Side-chain preferences of a minibinder against 5-hydroxyisourate hydrolase

The target was 5-hydroxyisourate hydrolase from Braconidae, an enzyme of uric acid breakdown. Its sequence, which may represent a single domain of the protein, was: MNKPHISTHILDTSLGNPVPDVSIKLYKYYKTTWSFISESKTLSNGRCEDLLQVANETLTADRYKLVFEVKKYFDSTNTNSLYPEIDVIIEIKNADQNYHLPLLLNPYGYSTYRGS

The starting design was a helical minibinder of 68 residues: GFEDLSPASQRQIRNHLRVVEIELRDGIDDDDLEFLIAQLVAHFPPDEVEPQREFLAGAEQVVRRIRQ

In silico complex, binder last:
């Protein structure tokens, strides 16, 4: 029915709001390099629901890299930030599951974790 | 309690509670909520125990209010 996917949700903990319109690039590790899979943008609620669906790709048991291009967001609020982008590398060992990866963001720190 | 905290700490608590509320209204499940709250606690300075305690108390109240 629903195929396994990777999703994310960006929340600004310094302001207490979701982070819309952030570009997220997905890569898969292949033969010692990062192969580009997709580019998506967070919605008005800060969510990006399926990073693989936009490219019509199937989740596999591989290494993936998410690149959150957050510079535009911080620039739009005239906020000095440490981060032009944030790279999160994960290794998926069970491709039969969904992987939800929230990003809790502030100008000088971030956290990510696997939600379920 | 909360009213005795600095304005900066009060603001940080309010903003973190707003994140909790957003996720609750979006349907976050209990396991993910527990991880979210733990991550939000970690964003407070480690030597500021009272703001962390007030955030946790506030988060409990927000959860109760929205989950009923």
């Amino acid at each position: 029915m629903n195929k396994p996917h990777i999703s994310t949700h960006i929340l600004d903990t310094s302001l207490g709001n979701p982070v819309p319109d952030v570009s997220i690039k997905l890569y898969k590790y292949y033969k010692t390099t990062w192969s580009f899979i997709s580019e998506s943008k967070t919605l008005s609620n800060g969510r990006c629901e399926d990073l693989l669906q936009v490219a019509n790709e199937t989740l596999t048991a591989d290494r993936y890299k998410l690149v959150f291009e957050v510079k535009k967001y911080f620039d739009s609020t005239n906020t000095n930030s440490l981060y032009p982008e944030i790279d999160v590398i994960i290794e998926i060992k069970n491709a039969d599951q969904n992987y939800h990866l929230p990003l809790l963001l502030n100008p000088y720190g971030y956290s990510t974790y696997r939600g379920s | 309690g909360f009213e005795d905290l600095s304005p900066a700490s009060q603001r940080q608590i309010r903003n973190h509670l707003r994140v909790v509320e957003i996720e609750l209204r979006d349907g976050i499940d209990d396991d993910d909520l527990e991880f979210l709250i733990a991550q939000l606690v970690a964003h407070f300075p480690p030597d500021e125990v009272e703001p962390q305690r007030e955030f946790l108390a506030g988060a409990e109240q927000v959860v109760r209010r929205i989950r009923q």

The site on the target combined strand residues, including His9, Leu11, Gly16, Arg47, Leu104, Asn106 and Ser111, with two loop segments, Thr13 to Leu15 and Tyr113 to Ser116. The binder faced it with its first two helices. Every structure and outcome was computed rather than measured, with effects judged by comparing predicted interfaces. Each variant was made from the running best and ranked against it, and all mutations were in the binder.

(1) With D26R introduced, the running best was predicted to remain the better binder of the target. Asp26, in helix 1 of the binder, had formed a salt bridge with target Arg47, whereas the variant could not be placed on the target with confidence. The mutation would have set two positive charges near each other, which plausibly explained the decline. It was not retained.

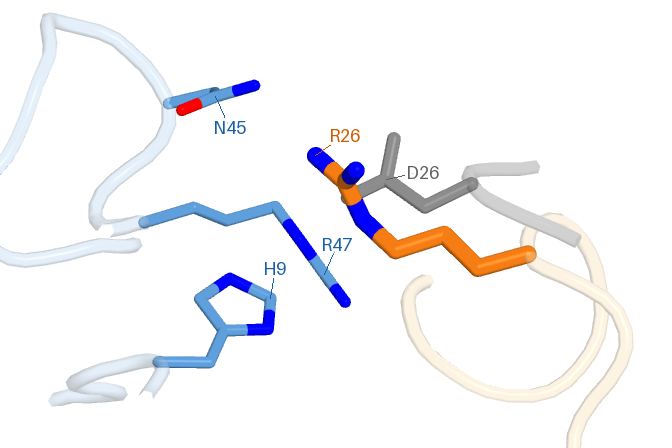
D26R is shown with target His9, Asn45 and Arg47, with the old side chain in gray, the new one in orange and the target's residues in blue. These views use one predicted model apiece and draw its polar contacts as dashes; only those that persist from model to model count as bonds in the text.

(2) As a result of V19F, D29L and F35M together, predicted affinity toward the target was lost. Val19 in helix 1 had rested against target Leu11 and Gly16, Asp29 in the following loop had grazed target Ser116, and Phe35 in helix 2 had leaned on target Tyr113. No reliable arrangement of the new complex emerged. Crowding by the larger ring at position 19 was one possible cause, but the effects could not be separated, and all three mutations were set aside.

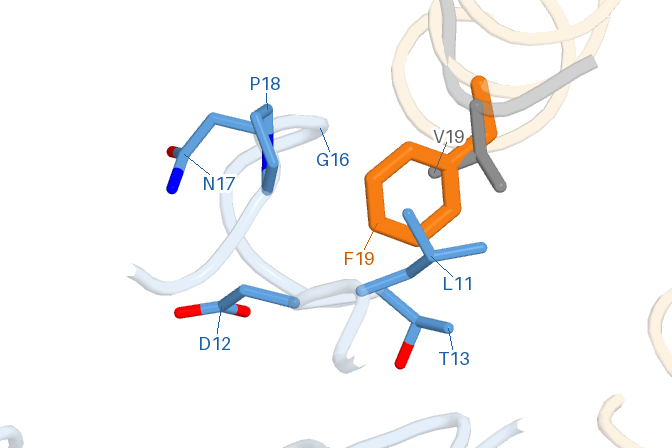
V19F is shown with target Leu11, Asp12, Thr13, Gly16, Asn17 and Pro18.

(3) The sequence containing R18E was predicted to bind the target with essentially unchanged tightness. In helix 1, glutamate kept the contact with target Gly16 but gave up the hydrogen bond that arginine had made to the backbone of target Leu15. Elsewhere, binder Ile22 reached target Leu11, while binder Glu23 lost its salt bridge to target Arg47. The backbone hydrogen bond appeared dispensable, but with no advantage from the change, Arg18 stayed.

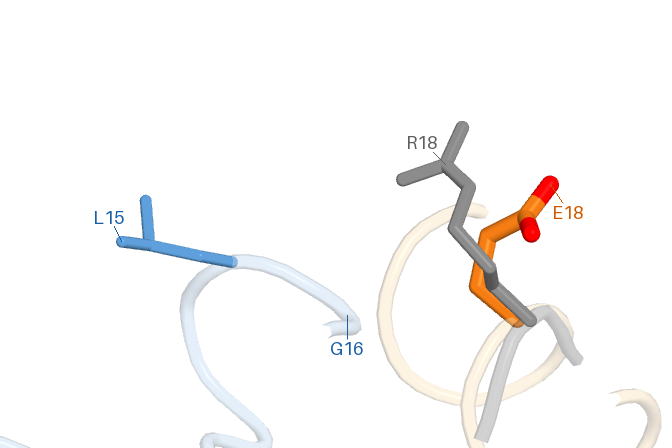
R18E is shown beside target Leu15 and Gly16.

(4) For D29T, predicted binding moved in neither direction. This loop position only brushed target Ser116, whether it held aspartate or threonine. So marginal a contact probably left little to gain or lose from exchanging one small polar side chain for another, and the mutation was not carried forward.

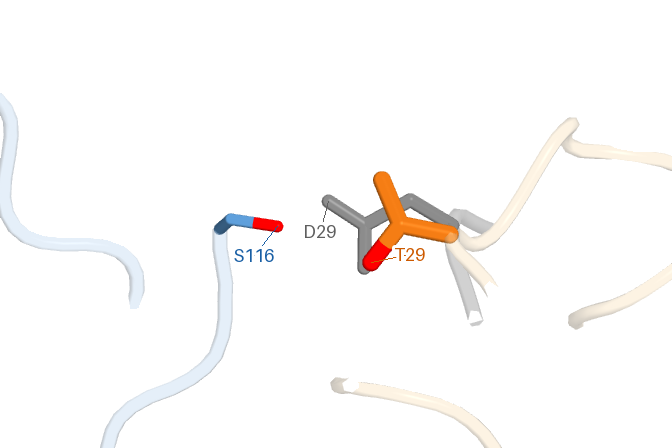
D29T is shown beside target Ser116.

(5) With L36P introduced, the running best was roughly matched in predicted binding. Leu36 in helix 2 had lain against target Leu104, and proline met target Tyr113 instead. Among other shifts, binder His43 gained a hydrogen bond to target Asn106, while binder Glu23 lost its links to target His9 and Arg47. These changes may have offset one another, although proline generally strains a helix and the result did not establish that the fold was equally stable. Leu36 was kept.

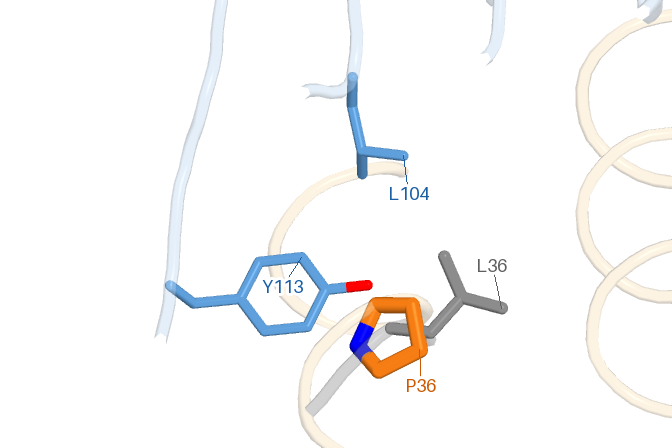
L36P is shown with target Leu104 and Tyr113.

(6) As a result of I22D, modelled affinity fell. Ile22 in helix 1 had contacted target Asn17 and, in several variants, target Leu11. With aspartate there, the position of the binder became uncertain. A short, charged side chain was probably a poor substitute beside a nonpolar patch, where it would have had to shed water without an obvious partner. The mutation was discarded.

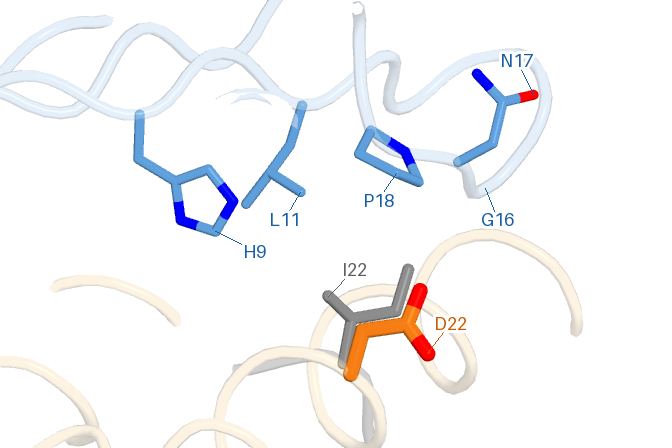
I22D, laid onto the earlier design's pose, is shown with target His9, Leu11, Gly16, Asn17 and Pro18.

(7) The sequence containing H43Y was predicted to bind more loosely. His43 in helix 2 had formed a hydrogen bond with target Ser111, and the variant yielded no dependable binding geometry. Although tyrosine can also form hydrogen bonds, its longer, rigid side chain may have been unable to fit the same space. His43 remained in the running best.

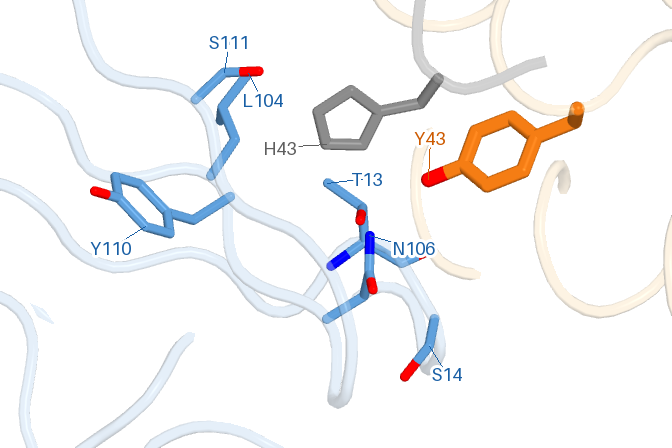
H43Y, laid onto the earlier design's pose, is shown with target Thr13, Leu104, Asn106 and Ser111.

(8) For N15D, the direction of predicted binding was downward. Asn15 in helix 1 had touched target Ser14 and Leu15 and formed a hydrogen bond to the Ser14 backbone; the new complex was too uncertain for contacts to be assigned. Because aspartate is nearly the same size as asparagine, the likely difficulty was a negative charge close to the backbone carbonyls of the target loop. The mutation was dropped.

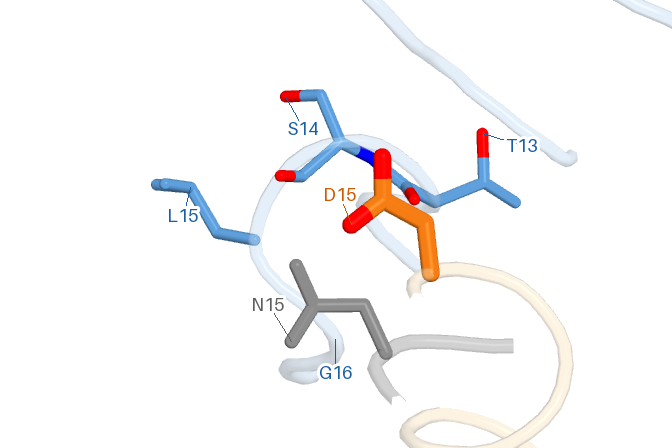
N15D is shown with target Thr13, Ser14, Leu15 and Gly16.

(9) With N15F and H43R introduced, the running best was still expected to be the better binder. The pair replaced the side chains bonded to the target's Ser14 backbone and to its Ser111, and no convincing placement of the binder followed. Both replacements were larger than the originals and might have crowded the site, but neither was tested alone. Neither was kept.

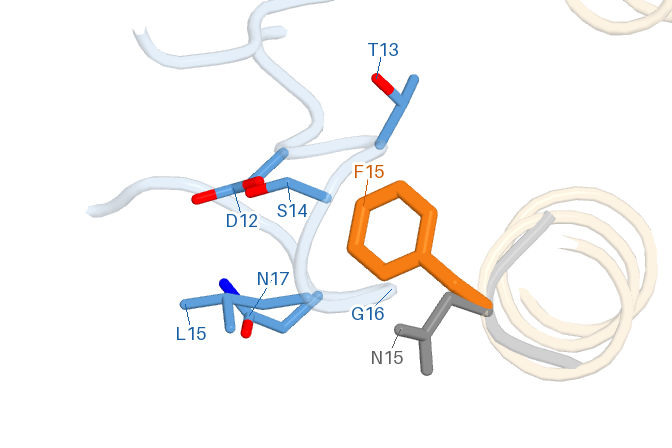
N15F, laid onto the earlier design's pose, is shown with target residues Asp12 to Asn17.

(10) As a result of Q61E, predicted affinity was neither gained nor lost to any clear degree. Position 61 lay in helix 3 and made no persistent contact with the target as glutamine or as glutamate. A few packing contacts shifted elsewhere, but the added charge was presumably too remote to matter. Gln61 was retained.

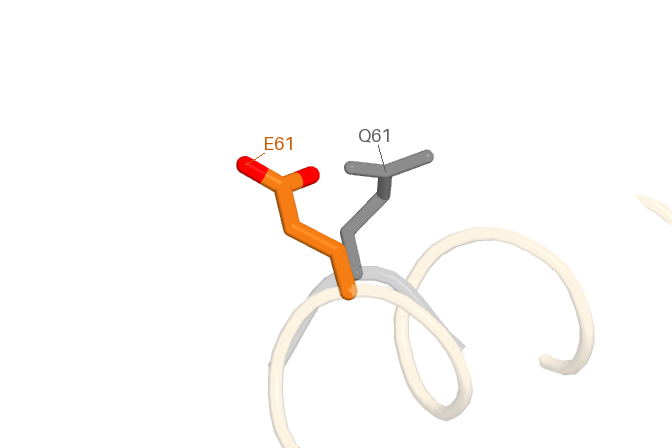
Q61E is shown with no target residue near enough to be drawn.

(11) The sequence containing V19Q bound the target more loosely in the prediction. Valine had supplied a compact nonpolar surface against target Leu11 and Gly16, whereas the glutamine variant had no well-defined bound position. Its extra length, the cost of burying its amide, or both could have been responsible. Val19 stayed in place.

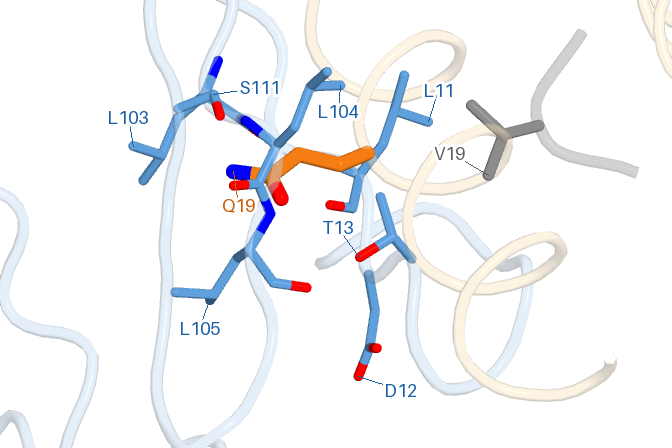
V19Q, laid onto the earlier design's pose, is shown with target Leu11, Thr13, Leu104 and Ser111.

(12) For V19T, F35W and H43R combined, predicted binding moved downward. The original residues had engaged target Leu11 and Gly16, Tyr113, and Ser111, respectively, and no trustworthy contacts could be read from the variant. Threonine preserved the shape of valine but added polarity, while tryptophan and arginine added bulk. Any of them might have contributed, and the set was rejected.

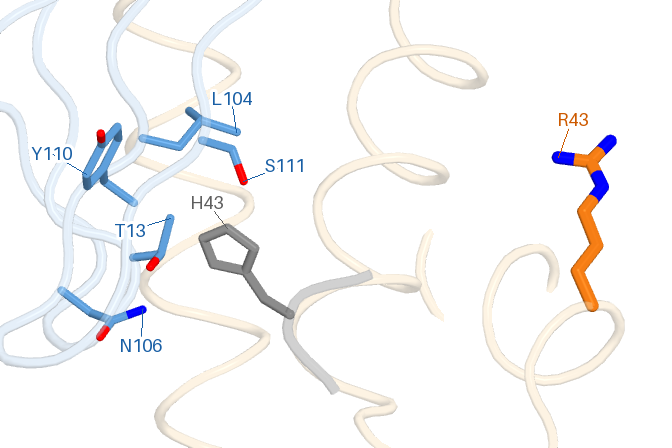
H43R, laid onto the earlier design's pose, is shown with target Thr13, Leu104, Asn106, Tyr110 and Ser111.

(13) With D26E and H43E introduced, the running best was outperformed in predicted binding. Glu26 preserved the salt bridge to target Arg47 with a longer side chain, although binder Glu23 lost its own bridge to that residue. Glu43 exchanged the histidine's hydrogen bond to target Ser111 for bonds to target Thr13 and Asn106, and binder Ile22 came against target Leu11. A flexible carboxylate linking a loop and a strand of the target offered a plausible explanation, but the gain could be assigned only to the pair. Both mutations were carried forward.

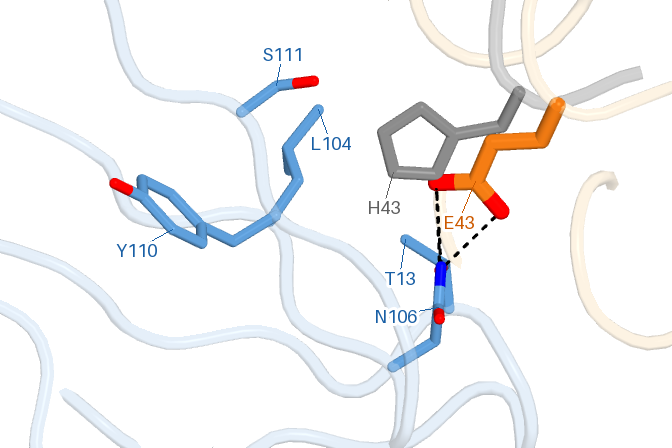
H43E is shown with target Thr13, Leu104, Asn106, Tyr110 and Ser111.

(14) As a result of H16F, computed affinity declined. Phenylalanine in helix 1 lay against target Thr13, as histidine had done. However, binder Leu40 lost its contact with that threonine, and binder Glu43 lost its hydrogen bond to it. The larger nonpolar ring thus seemed to keep its own contact at the expense of its neighbours, and His16 was retained.

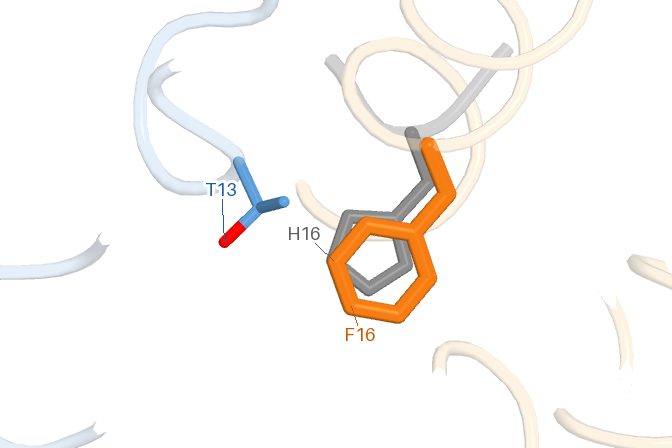
H16F is shown beside target Thr13.

(15) The sequence containing I22T was expected to bind less tightly. Isoleucine had rested on target Leu11, whereas threonine only skimmed target Pro18. Other contacts were both gained and lost, and the return of the salt bridge between binder Glu23 and target Arg47 was evidently not enough to compensate. Together with I22D, this suggested that position 22 needed a nonpolar side chain of sufficient reach. Ile22 was kept.

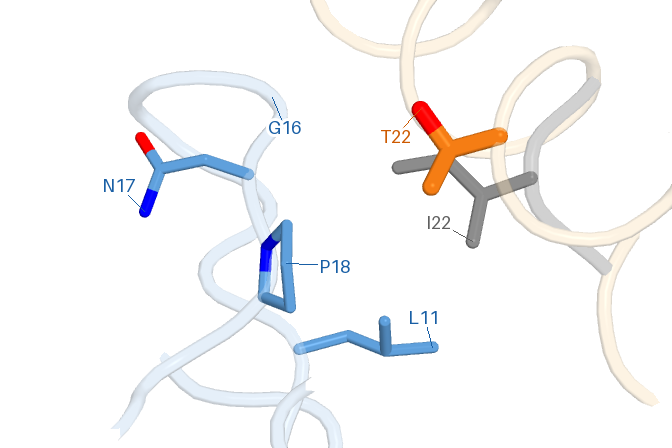
I22T is shown with target Leu11, Gly16, Asn17 and Pro18.

(16) For F35I, the direction of predicted binding was upward. Isoleucine maintained the contact with target Tyr113, so an aromatic partner was apparently unnecessary there. Binder Gln39 regained contact with the same tyrosine and binder Asp32 settled against target Ser116, although binder Ile22 left target Leu11. The smaller side chain may have let helix 2 sit more closely against the target loop. This variant became the running best.

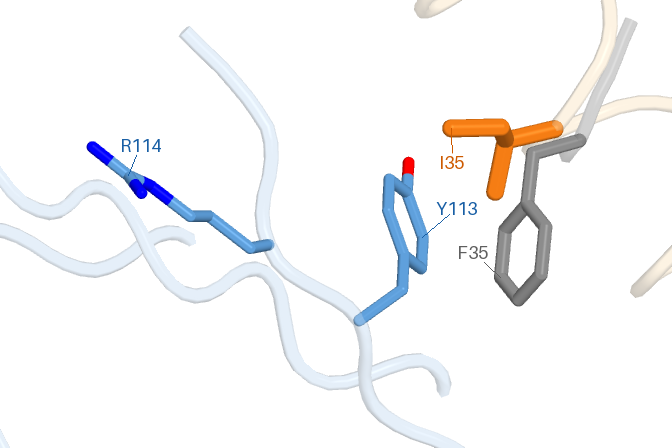
F35I is shown with target Tyr113 and Arg114.

(17) With N15A introduced, the running best was surpassed in modelled affinity. Alanine gave up the hydrogen bond to the backbone of target Ser14 and the contact with target Gly16, yet still touched Ser14 and Leu15. Binder Ile22 also met target Asn17. The contacts alone did not explain the gain. Alanine favors helices and has no polar side-chain group to strip of water, which may have outweighed the lost bond and would agree with the poorer result for aspartate. The mutation was adopted.

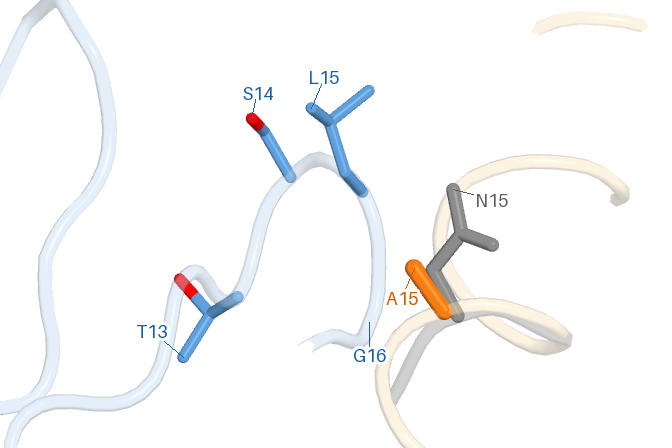
N15A is shown with target Thr13, Ser14, Leu15 and Gly16.

(18) As a result of V19Y, predicted affinity fell sharply. Val19 had been nestled among target Leu11, Thr13 and Gly16, and with tyrosine the binder could no longer be located reliably on the target. Glycine lets a neighbouring helix approach closely, so there was probably little room for a large ring. Valine was again retained.

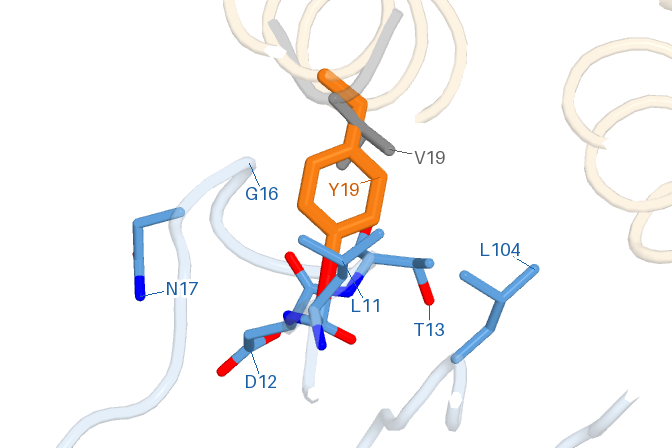
V19Y is shown with target Leu11, Asp12, Thr13, Gly16, Asn17 and Leu104.

(19) The sequence containing D29N, D31R and Q39L was predicted to bind the target more tightly. Asn29 kept the hydrogen bond to target Ser116 that Asp29 had by then acquired. In helix 2, Arg31 formed a hydrogen bond to the backbone of target Arg114, where aspartate had made no lasting contact. Leu39 covered target Leu104 and Tyr113, as glutamine had, and also reached target Ser111, while binder Ala15 lost touch with target Ser14. The new bond and the better nonpolar match may both have helped, but their shares were not resolved. All three mutations were kept.

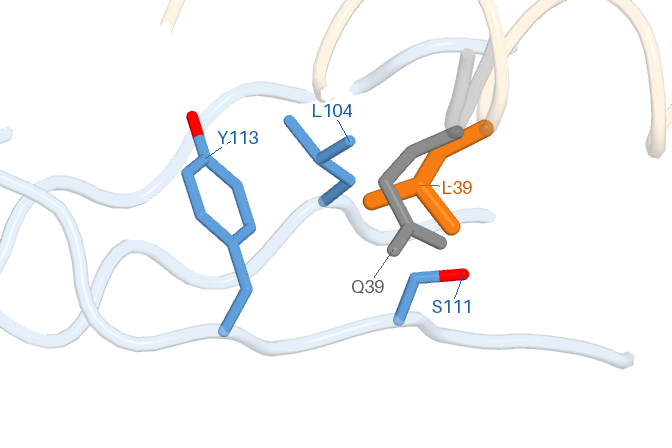
Q39L is shown with target Leu104, Ser111 and Tyr113.

The best design overall was variant 19, which carried N15A, D26E, D29N, D31R, F35I, Q39L and H43E. It ranked far above the starting design in predicted binding, and its interface was modelled with confidence. Its sequence was: GFEDLSPASQRQIRAHLRVVEIELREGINDRDLEILIALLVAEFPPDEVEPQREFLAGAEQVVRRIRQ

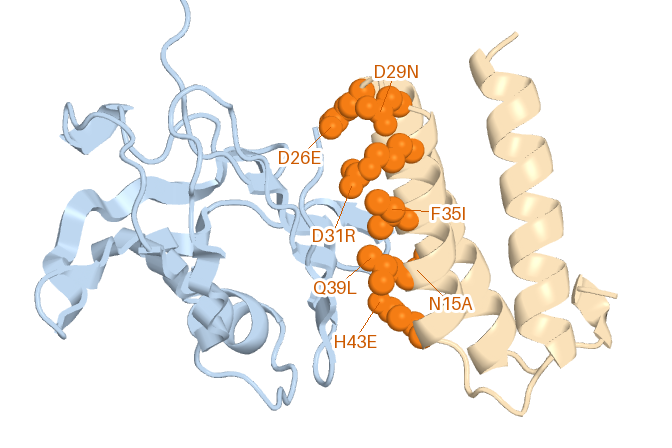
The whole final complex is shown with the target in pale blue, the binder in pale orange and the side chains that differ from the start as orange spheres.

Taken together, the predictions favored compact nonpolar side chains at the centre of the interface. On helix 1, these were alanine at position 15 against target Leu15, valine at 19 against target Thr13 and Gly16, and isoleucine at 22 against target Leu11. On helix 2, isoleucine at 35 and leucines at 36 and 39 covered target Tyr113 and Leu104, while binder Leu40 joined His16 of helix 1 around target Thr13.

Around that centre, the favored design placed an acid at position 26 opposite target Arg47, glutamate at 23 beside target His9, and glutamate at 43 between target Thr13 and Asn106. Binder Asn29, Arg31 and Asp32 supplied hydrogen bonds to the target's terminal loop. Support for Glu26, Asn29, Arg31, Leu39 and Glu43 came only from combined mutations, and positions 18, 29, 36 and 61 each tolerated the substitution tried there alone. The predictions disfavored a positive charge at 26, aspartate at 15, larger or more polar residues at 19, short polar residues at 22, phenylalanine at 16 and tyrosine at 43.